# Editing a nanobody against a Pseudomonas STAS domain

The surface this nanobody covers on its target, a STAS domain-containing protein from Pseudomonas, is made of a helix and the beta strands beside it. It mixes small hydrophobic side chains with polar and acidic ones.

Target sequence: MSEIHSREEAGRFIAAVQGELNIYSAAQLKDELLAVLGGHQQLDIDLGGVEDFDSSGVQILLMLKREAQRQGRSLTFTQHAPSVREVLDLLNLVAELGDPLVIPLDAAGDRP

Starting nanobody: EVQLVESGGGLVQAGGSLRLSCVASGITVRTATLAWYRQPPGNERDWVATIGSFLTAYADSVKGRFTVSRDNAKNTLYLQMNSLEPEDTATYYCWDPRYDIWGQGTLVTVSS

The two are predicted to dock like this:
């Protein structure tokens, strides 16, 4: 199942998504994260606890980033779990959704 | 038509308790994502708490003192406020971010 654990730091709201971010949970998680975004100029979404991630999850992350941009608010994804990182690498979406994430290691890259 | 109506505000001594209600129509509180905000006199609205299916979150200034909950039978959202301080004086609003609907507000005054 899914949970969101939250905290505030220096006016930044940090929402940690735990568990599933997939077709079964993505729409409701979007609504709840949008509710939080509407209350904060800066929102960090911590993806370190995401254990199950699919294309519905990708769509939700894209929608959140675009909506934050439209509203002139700052939204940053952080702590990308391996499952999230792999999907973003496969879809070449690190630039859009991997904010502090390092550049993807493709065929030209070296293992860190 | 979606409507939110707050009630339960009043004058209370510091250290006291008060429970606010937000009665909803046109939406089902059991499945909604709803938030409490407050506007201190002469200041901007501040986020207080959010409740959804995956998230129950509080501003740091109210953690441990305020509790948000639902009564699904009455289609009502509650904010239980304990250990009230003069800094909690504000008009309290209920918000549904999905429809961008606010209630009229209910005034809470905490005297020292």
């Amino acid at each position: 199942m899914s949970e969101i654990h939250s905290r505030e730091e220096a006016g930044r709201f940090i929402a940690a998504v735990q568990g599933e971010l997939n077709i079964y949970s993505a729409a409701q998680l979007k609504d709840e994260l949008l509710a939080v975004l509407g209350g904060h100029q800066q929102l960090d979404i911590d993806l370190g606890g995401v254990e199950d991630f699919d294309s519905s999850g990708v769509q939700i992350l894209l929608m959140l980033k675009r909506e934050a941009q439209r509203q002139g608010r700052s939204l940053t994804f952080t702590q990308h779990a391996p499952s999230v990182r792999e999907v973003l690498d496969l879809l070449n979406l690190v630039a859009e959704l991997g904010d502090p994430l390092v550049i993807p290691l493709d065929a030209a890259g070296d293992r860190p | 038509e979606v409507q939110l109506v707050e009630s339960g505000g009043g004058l209370v001594q510091a250290g006291g308790s008060l429970r606010l209600s937000c009665v909803a129509s046109g939406i089902t509180v059991r499945t909604a994502t709803l938030a409490w905000y407050r506007q201190p006199p002469g200041n901007e609205r501040d986020w207080v708490a959010t409740i959804g299916s995956f998230l129950t979150a509080y501003a740091d200034s109210v953690k441990g003192r305020f509790t948000v909950s639902r009564d699904n039978a009455k289609n009502t959202l509650y904010l239980q406020m304990n250990s009230l301080e003069p800094e909690d004086t504000a008009t309290y609003y209920c918000w549904d971010p999905r429809y961008d609907i606010w209630g009229q507000g209910t005034l809470v005054t905490v005297s020292s």

Numbering runs sequentially along each chain and follows no antibody scheme. At the start, the binder's CDR2 spans the target's strand residue I4 and helix residues Q28 to E32. CDR1 also reaches the helix, CDR3 rests on target A35, and the framework lies against target F13, G39 and H40.

All structures and binding outcomes here are computer predictions, not measurements. Every edit is to the binder, and each design is built on and compared with the current lead, the best design up to that point.

## P97Y

Q: What happens when proline 97 in CDR3 becomes tyrosine?

A: Computed binding goes up sharply, and this design becomes the current lead. The proline touches only target A35, while the tyrosine covers D31, L34 and A35 on the helix. Binder T50 also picks up target V36. Alanine leaves room on a helix surface, and a broad ring probably fills it better than a compact proline can.

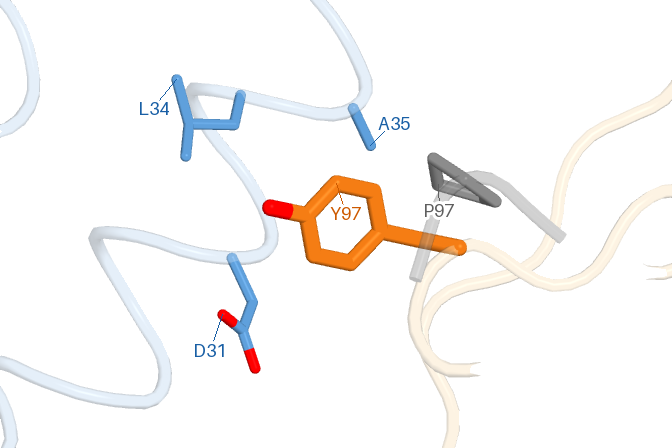
P97Y beside target D31, L34 and A35, with the old side chain gray, the new one orange and target residues blue. Only one of the repeated predictions is pictured each time, with dashes for its possible hydrogen bonds; the text goes by what most predictions agree on, which may be fewer bonds.

## F54L

Q: How does leucine do in place of the phenylalanine at 54 in CDR2?

A: Predicted binding is much weaker, so F54 stays. Leucine keeps the backbone hydrogen bonds to target I4 and E32, but loses the ring's packing against E3, I4 and S25. Binder T33 also loses its hydrogen bond to target Q28. In this setting, the smaller side chain seems to underfill the space between strand and helix.

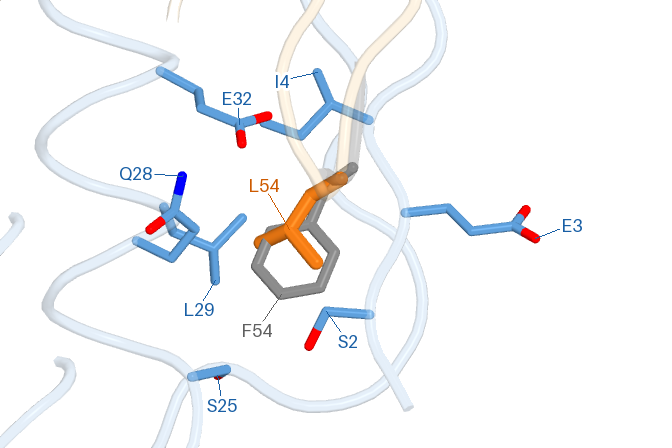
F54L among target S2, E3, I4, S25, Q28, L29 and E32.

## L55W

Q: What about tryptophan at the next CDR2 position, 55?

A: The edit is predicted to be strongly deleterious. Leucine sits against target I4 and V36, with its backbone hydrogen-bonded to E32. With tryptophan, the binder adopts a different pose, and position 55 meets target A95 and I103 instead. The large ring may not fit the original site.

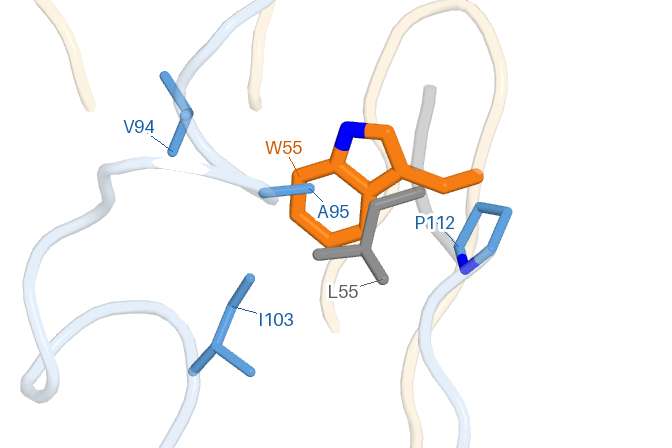
L55W near target A95 and I103, with the old binder laid onto the new pose.

## T33V, S53R and A57G

Q: How does the binder fare with T33V in CDR1 plus S53R and A57G in CDR2?

A: It is expected to be a stronger binder, and all three edits enter the current lead. V33 gives up threonine's hydrogen bond to target Q28 and lies against E32 and A35. R53 loses serine's packing on Q28 but keeps the backbone bond to E32, while G57 only grazes target S6.

The pose shifts too. Binder T56 gains a backbone hydrogen bond to target I4, W47 moves from target G39 and H40 to R7 and E8, and T50 leaves target V36. Closer pairing with the strand could explain the gain, though no single edit can be credited.

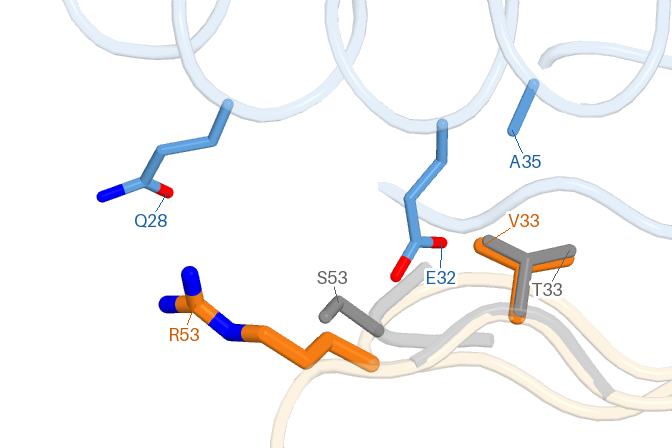
T33V and S53R with target Q28, E32 and A35, the old binder laid onto the new pose.

## R53S, T56R and R98K

Q: What comes of restoring serine at 53 while adding T56R in CDR2 and R98K in CDR3?

A: Computed binding drops steeply. S53 hydrogen-bonds to target Q28, and R56 keeps the backbone bonds to I4 and S6. K98, however, has no steady contact where arginine brushed target D31, E32 and A35. Elsewhere, binder F54 trades target E32 for strand contacts, W47 loses E8 and Y97 loses G39. These mixed changes don't identify a cause.

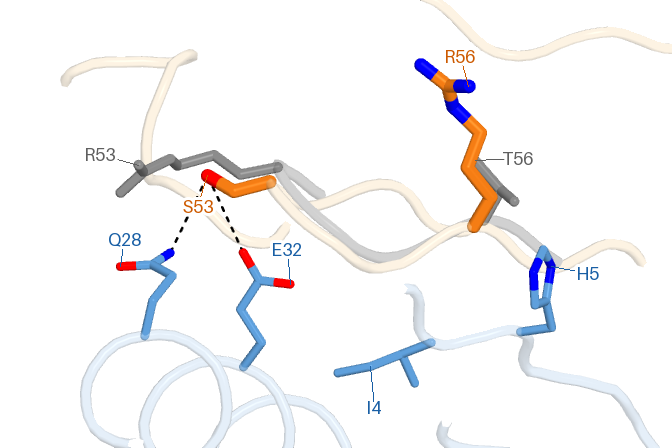
T56R and R53S with target I4, H5, Q28 and E32.

## G52Q, F54L and Y58N

Q: What do G52Q, F54L and Y58N do together in CDR2?

A: They are predicted to destabilize the complex greatly, and no reliable pose emerges. In the lead, G52 sits at the edge of target E32, F54 lies on the helix and Y58 skims S6 and R7. Glutamine might crowd the helix, but its effect can't be separated from the others.

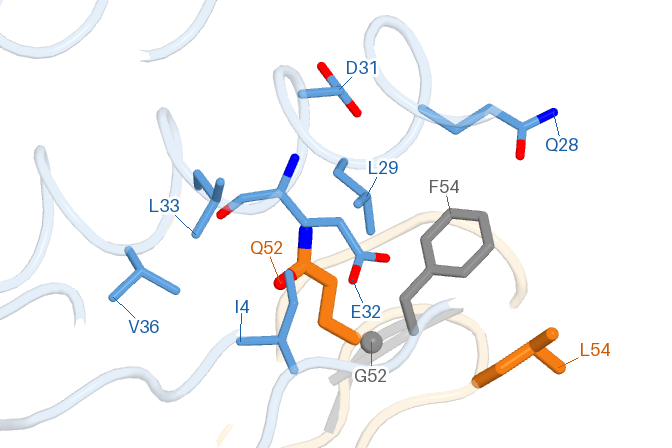
F54L and G52Q laid onto the lead's pose, near target I4, Q28, L29 and E32.

## V33K, F54I and W95T

Q: What if each CDR takes one edit: V33K, F54I and W95T?

A: This is expected to be a far weaker binder, and its placement is uncertain. All three original residues rest on the target helix: V33 on E32 and A35, F54 on Q28, L29 and E32, and W95 on G39. Replacing two rings and adding a charge may disrupt too much of that packing.

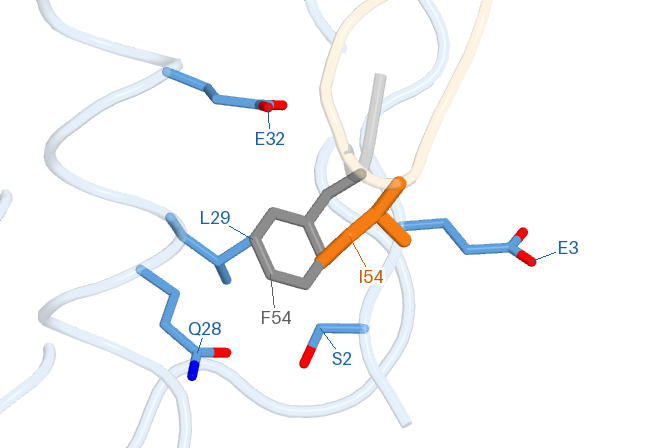
F54I laid onto the lead's pose, with target S2, E3, Q28, L29 and E32.

## V33E, Y58W and R98A

Q: How do V33E in CDR1, Y58W in CDR2 and R98A in CDR3 turn out?

A: Predicted binding weakens greatly. E33 keeps valine's contacts but puts a negative charge next to target E32, while A98 removes a positive one near D31 and E32. W58 gains a backbone bond to target S6, yet binder Y97 loses V36, G39 and its hydrogen bond to H40. Repulsion from the acidic helix is a plausible contributor.

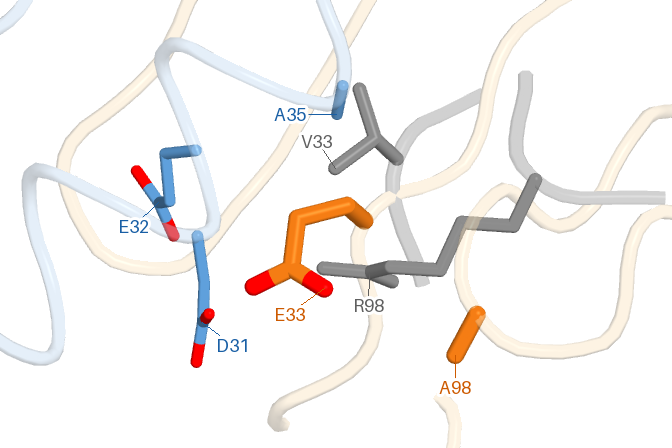
V33E and R98A beside target D31, E32 and A35.

## T56P, G57N and Y97H

Q: What follows from T56P and G57N in CDR2, with Y97H in CDR3?

A: The set is predicted to be highly deleterious and yields no dependable pose. In the lead, T56 pairs its backbone with target I4 and S6, and Y97 covers A35, V36, G39 and H40. Proline lacks the backbone NH used in strand pairing and histidine is smaller than tyrosine, so either could matter, as could N57.

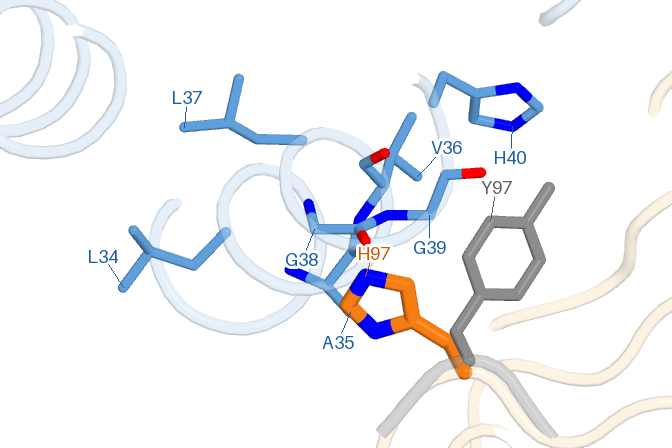
Y97H laid onto the lead's pose, by target A35, V36, G39 and H40.

## G57N

Q: What does G57N do on its own?

A: Computed binding falls a long way, and the binder can't be placed with confidence. The glycine hardly touches target S6, so lost contacts explain little. Since the earlier leads carry alanine here, the position may simply need a very small residue next to the target strand.

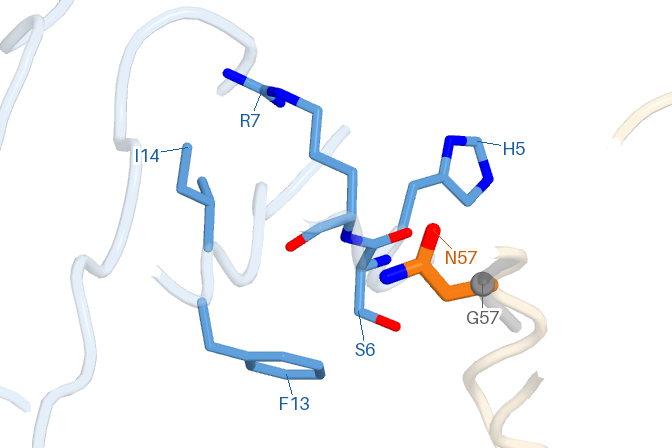
G57N laid onto the lead's pose, near target H5, S6, R7 and F13.

## R53K, F54L and L55E

Q: How does CDR2 respond to three consecutive edits, R53K, F54L and L55E?

A: Predicted binding is far weaker, with no settled pose. In the lead, all three positions hydrogen-bond to target E32 through their backbones, and L55 contacts I4. Glutamate at 55 would bring a charge to that hydrophobic spot, close to another acid, which may be part of the cost.

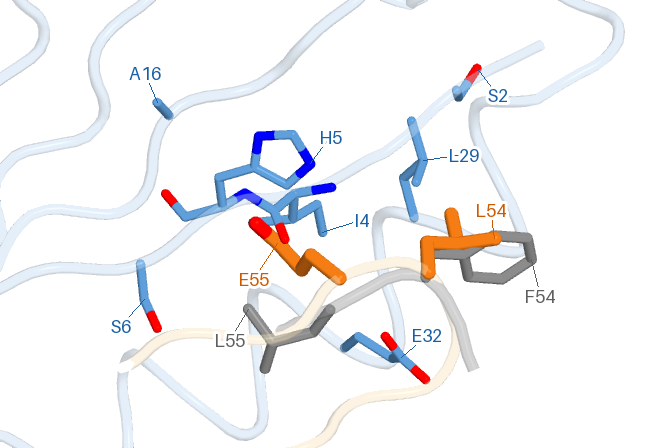
F54L and L55E laid onto the lead's pose, with target I4, L29 and E32.

## R30G

Q: What happens when R30 in CDR1 becomes glycine?

A: The edit is predicted to be neutral, and the lead keeps R30. Neither residue makes a steady contact with the target, which probably explains why so large a chemical change matters so little.

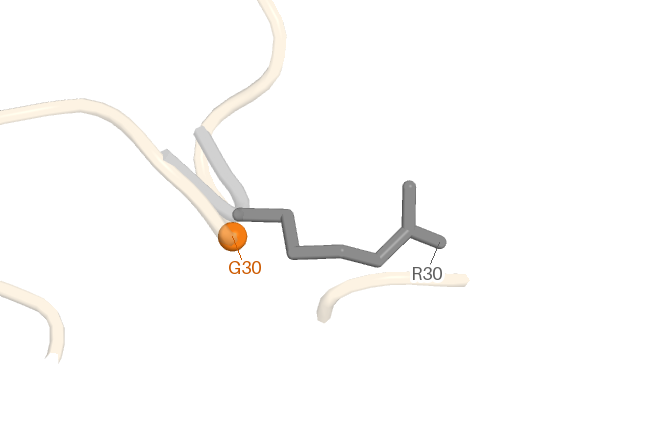
R30G, with no target residue close enough to be drawn.

## G52M, L55T and Y97L

Q: What is the effect of G52M and L55T in CDR2, combined with Y97L in CDR3?

A: Computed binding goes down heavily, leaving no trustworthy pose. Methionine adds bulk near target E32, threonine offers I4 less hydrophobic surface, and leucine can't make tyrosine's hydrogen bond to H40. Any of these could contribute.

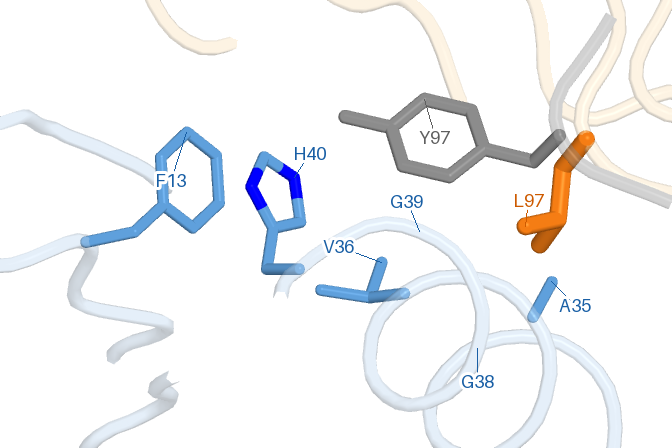
Y97L laid onto the lead's pose, with target A35, V36, G39 and H40.

## V33M, G52A and L55E

Q: How about V33M in CDR1, with G52A and L55E in CDR2?

A: A much weaker binder is expected, and its pose is unresolved. All three positions border target E32 in the lead. Two get larger and one becomes acidic, so crowding and repulsion are both possible.

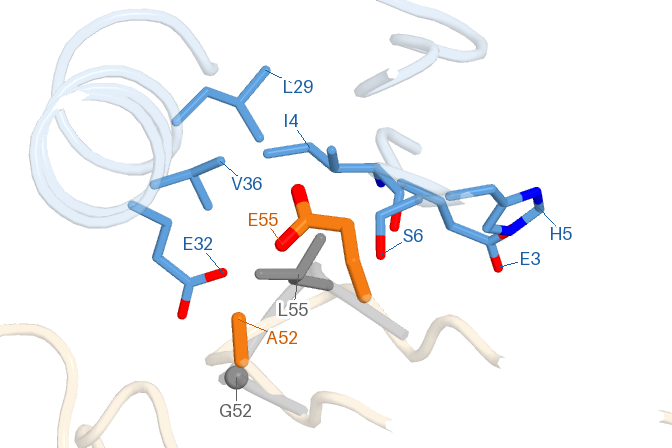
L55E and G52A laid onto the lead's pose, near target I4, L29, E32 and V36.

## L55F

Q: What does phenylalanine do at position 55?

A: It is predicted to destabilize the complex considerably. The ring keeps leucine's contact with target I4 and the backbone bond to E32, and adds packing on E32 and V36. Binder R53 also gains target Q28. These contacts don't explain the loss, though together with L55W it suggests that aromatic rings fit poorly here.

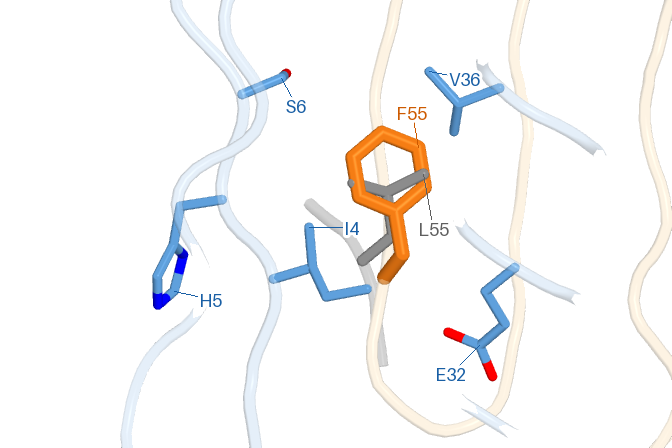
L55F with target I4, H5, S6, E32 and V36.

## Y97E

Q: What if the tyrosine at 97 in CDR3 becomes glutamate?

A: Predicted binding is much weaker, and no convincing pose remains. Tyrosine spreads over target A35, V36 and G39 and hydrogen-bonds to H40. A flexible, charged side chain is probably a poor cover for this largely nonpolar patch.

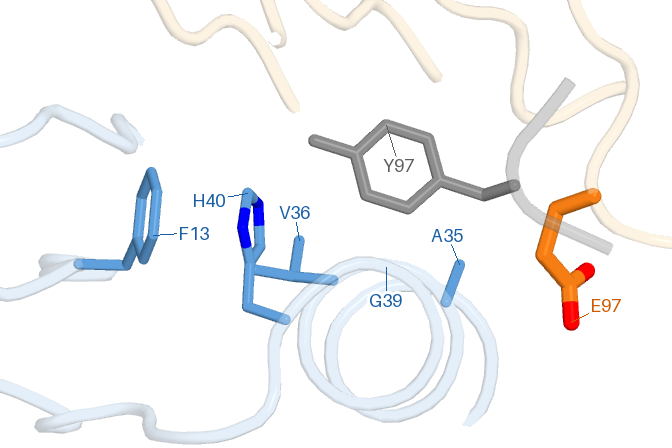
Y97E beside target F13, A35, V36, G39 and H40.

## F54L, T56K and Y97F

Q: How do F54L and T56K in CDR2 combine with Y97F in CDR3?

A: Computed binding declines sharply, without a reliable pose. Phenylalanine keeps the ring at 97 but lacks the hydroxyl, presumably tyrosine's link to target H40. Lysine replaces a strand-friendly threonine opposite I4 and S6, and position 54 shrinks against the helix. The loss can't be assigned to one edit.

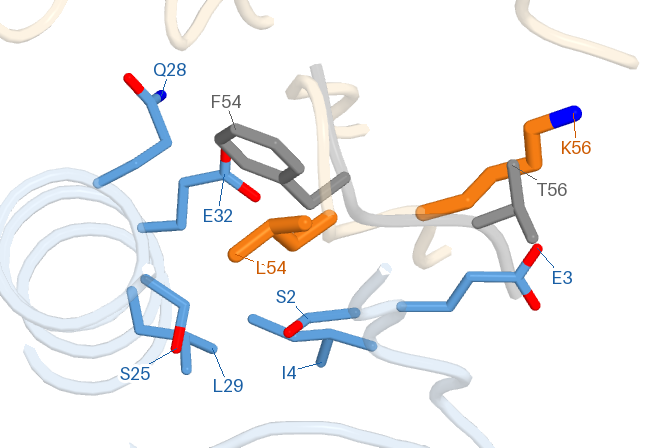
F54L and T56K with target S2, E3, I4, Q28, L29 and E32.

## T50I, F54L and Y58F

Q: What results from T50I, F54L and Y58F, all in CDR2?

A: The trio is predicted to be beneficial and becomes the current lead. Isoleucine rests against target F13, which threonine only brushed. L54 keeps phenylalanine's backbone bonds and helix contacts and adds packing on I4, while F58 skims S6 and R7 as tyrosine did. Binder L55 gains target E32 and V36.

Fuller hydrophobic contact may explain the gain, but the edits aren't separated. F54L alone was predicted to be costly in an earlier lead, so its effect may depend on the pose and its neighbors.

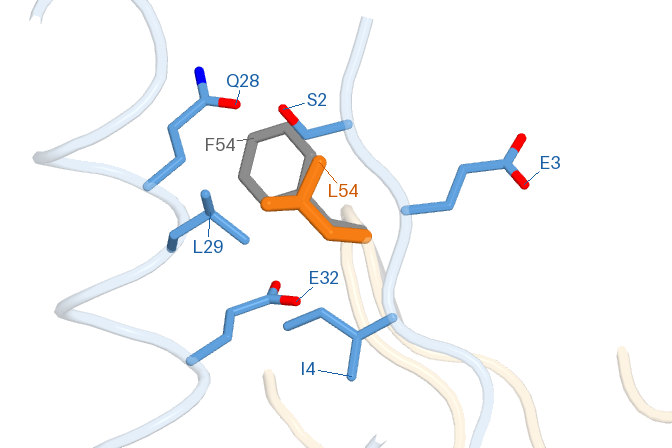
F54L among target S2, E3, I4, Q28, L29 and E32.

## The resulting nanobody

The best design overall carries T33V, T50I, S53R, F54L, A57G, Y58F and P97Y. Its interface is modelled with confidence, and its predicted binding is far stronger than the starting nanobody's.

Final sequence: EVQLVESGGGLVQAGGSLRLSCVASGITVRTAVLAWYRQPPGNERDWVAIIGRLLTGFADSVKGRFTVSRDNAKNTLYLQMNSLEPEDTATYYCWDYRYDIWGQGTLVTVSS

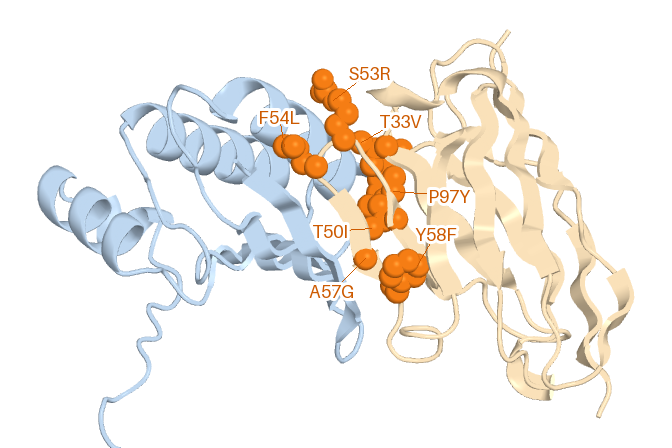
The whole final complex, with the target pale blue, the binder pale orange and the side chains that differ from the start as orange spheres.

## What this target wants from a binder

The predictions favor a CDR2 that grips both strand and helix through its backbone. Binder positions 54 and 56 pair with target I4, 56 also pairs with S6, and 53 to 55 hydrogen-bond to E32. Hydrophobic side chains fill in around these bonds: leucine at 55, phenylalanine or leucine at 54 depending on context, and, in the best design, I50 and W47 against target F13.

On the helix, the clearest preference is for tyrosine at binder position 97, covering target A35, V36 and G39 and hydrogen-bonding to H40. The best design supports it with V33 on target E32 and A35, W95 on G39, and a salt bridge from R98 to D31. Binder position 30 appears to matter little.

The single edits predicted to be costly include aromatic rings at 55, asparagine at 57 and glutamate at 97. Combined edits also argue, less firmly, against acids at 33 or 55 near target E32, proline at 56, and anything larger than glycine at 52.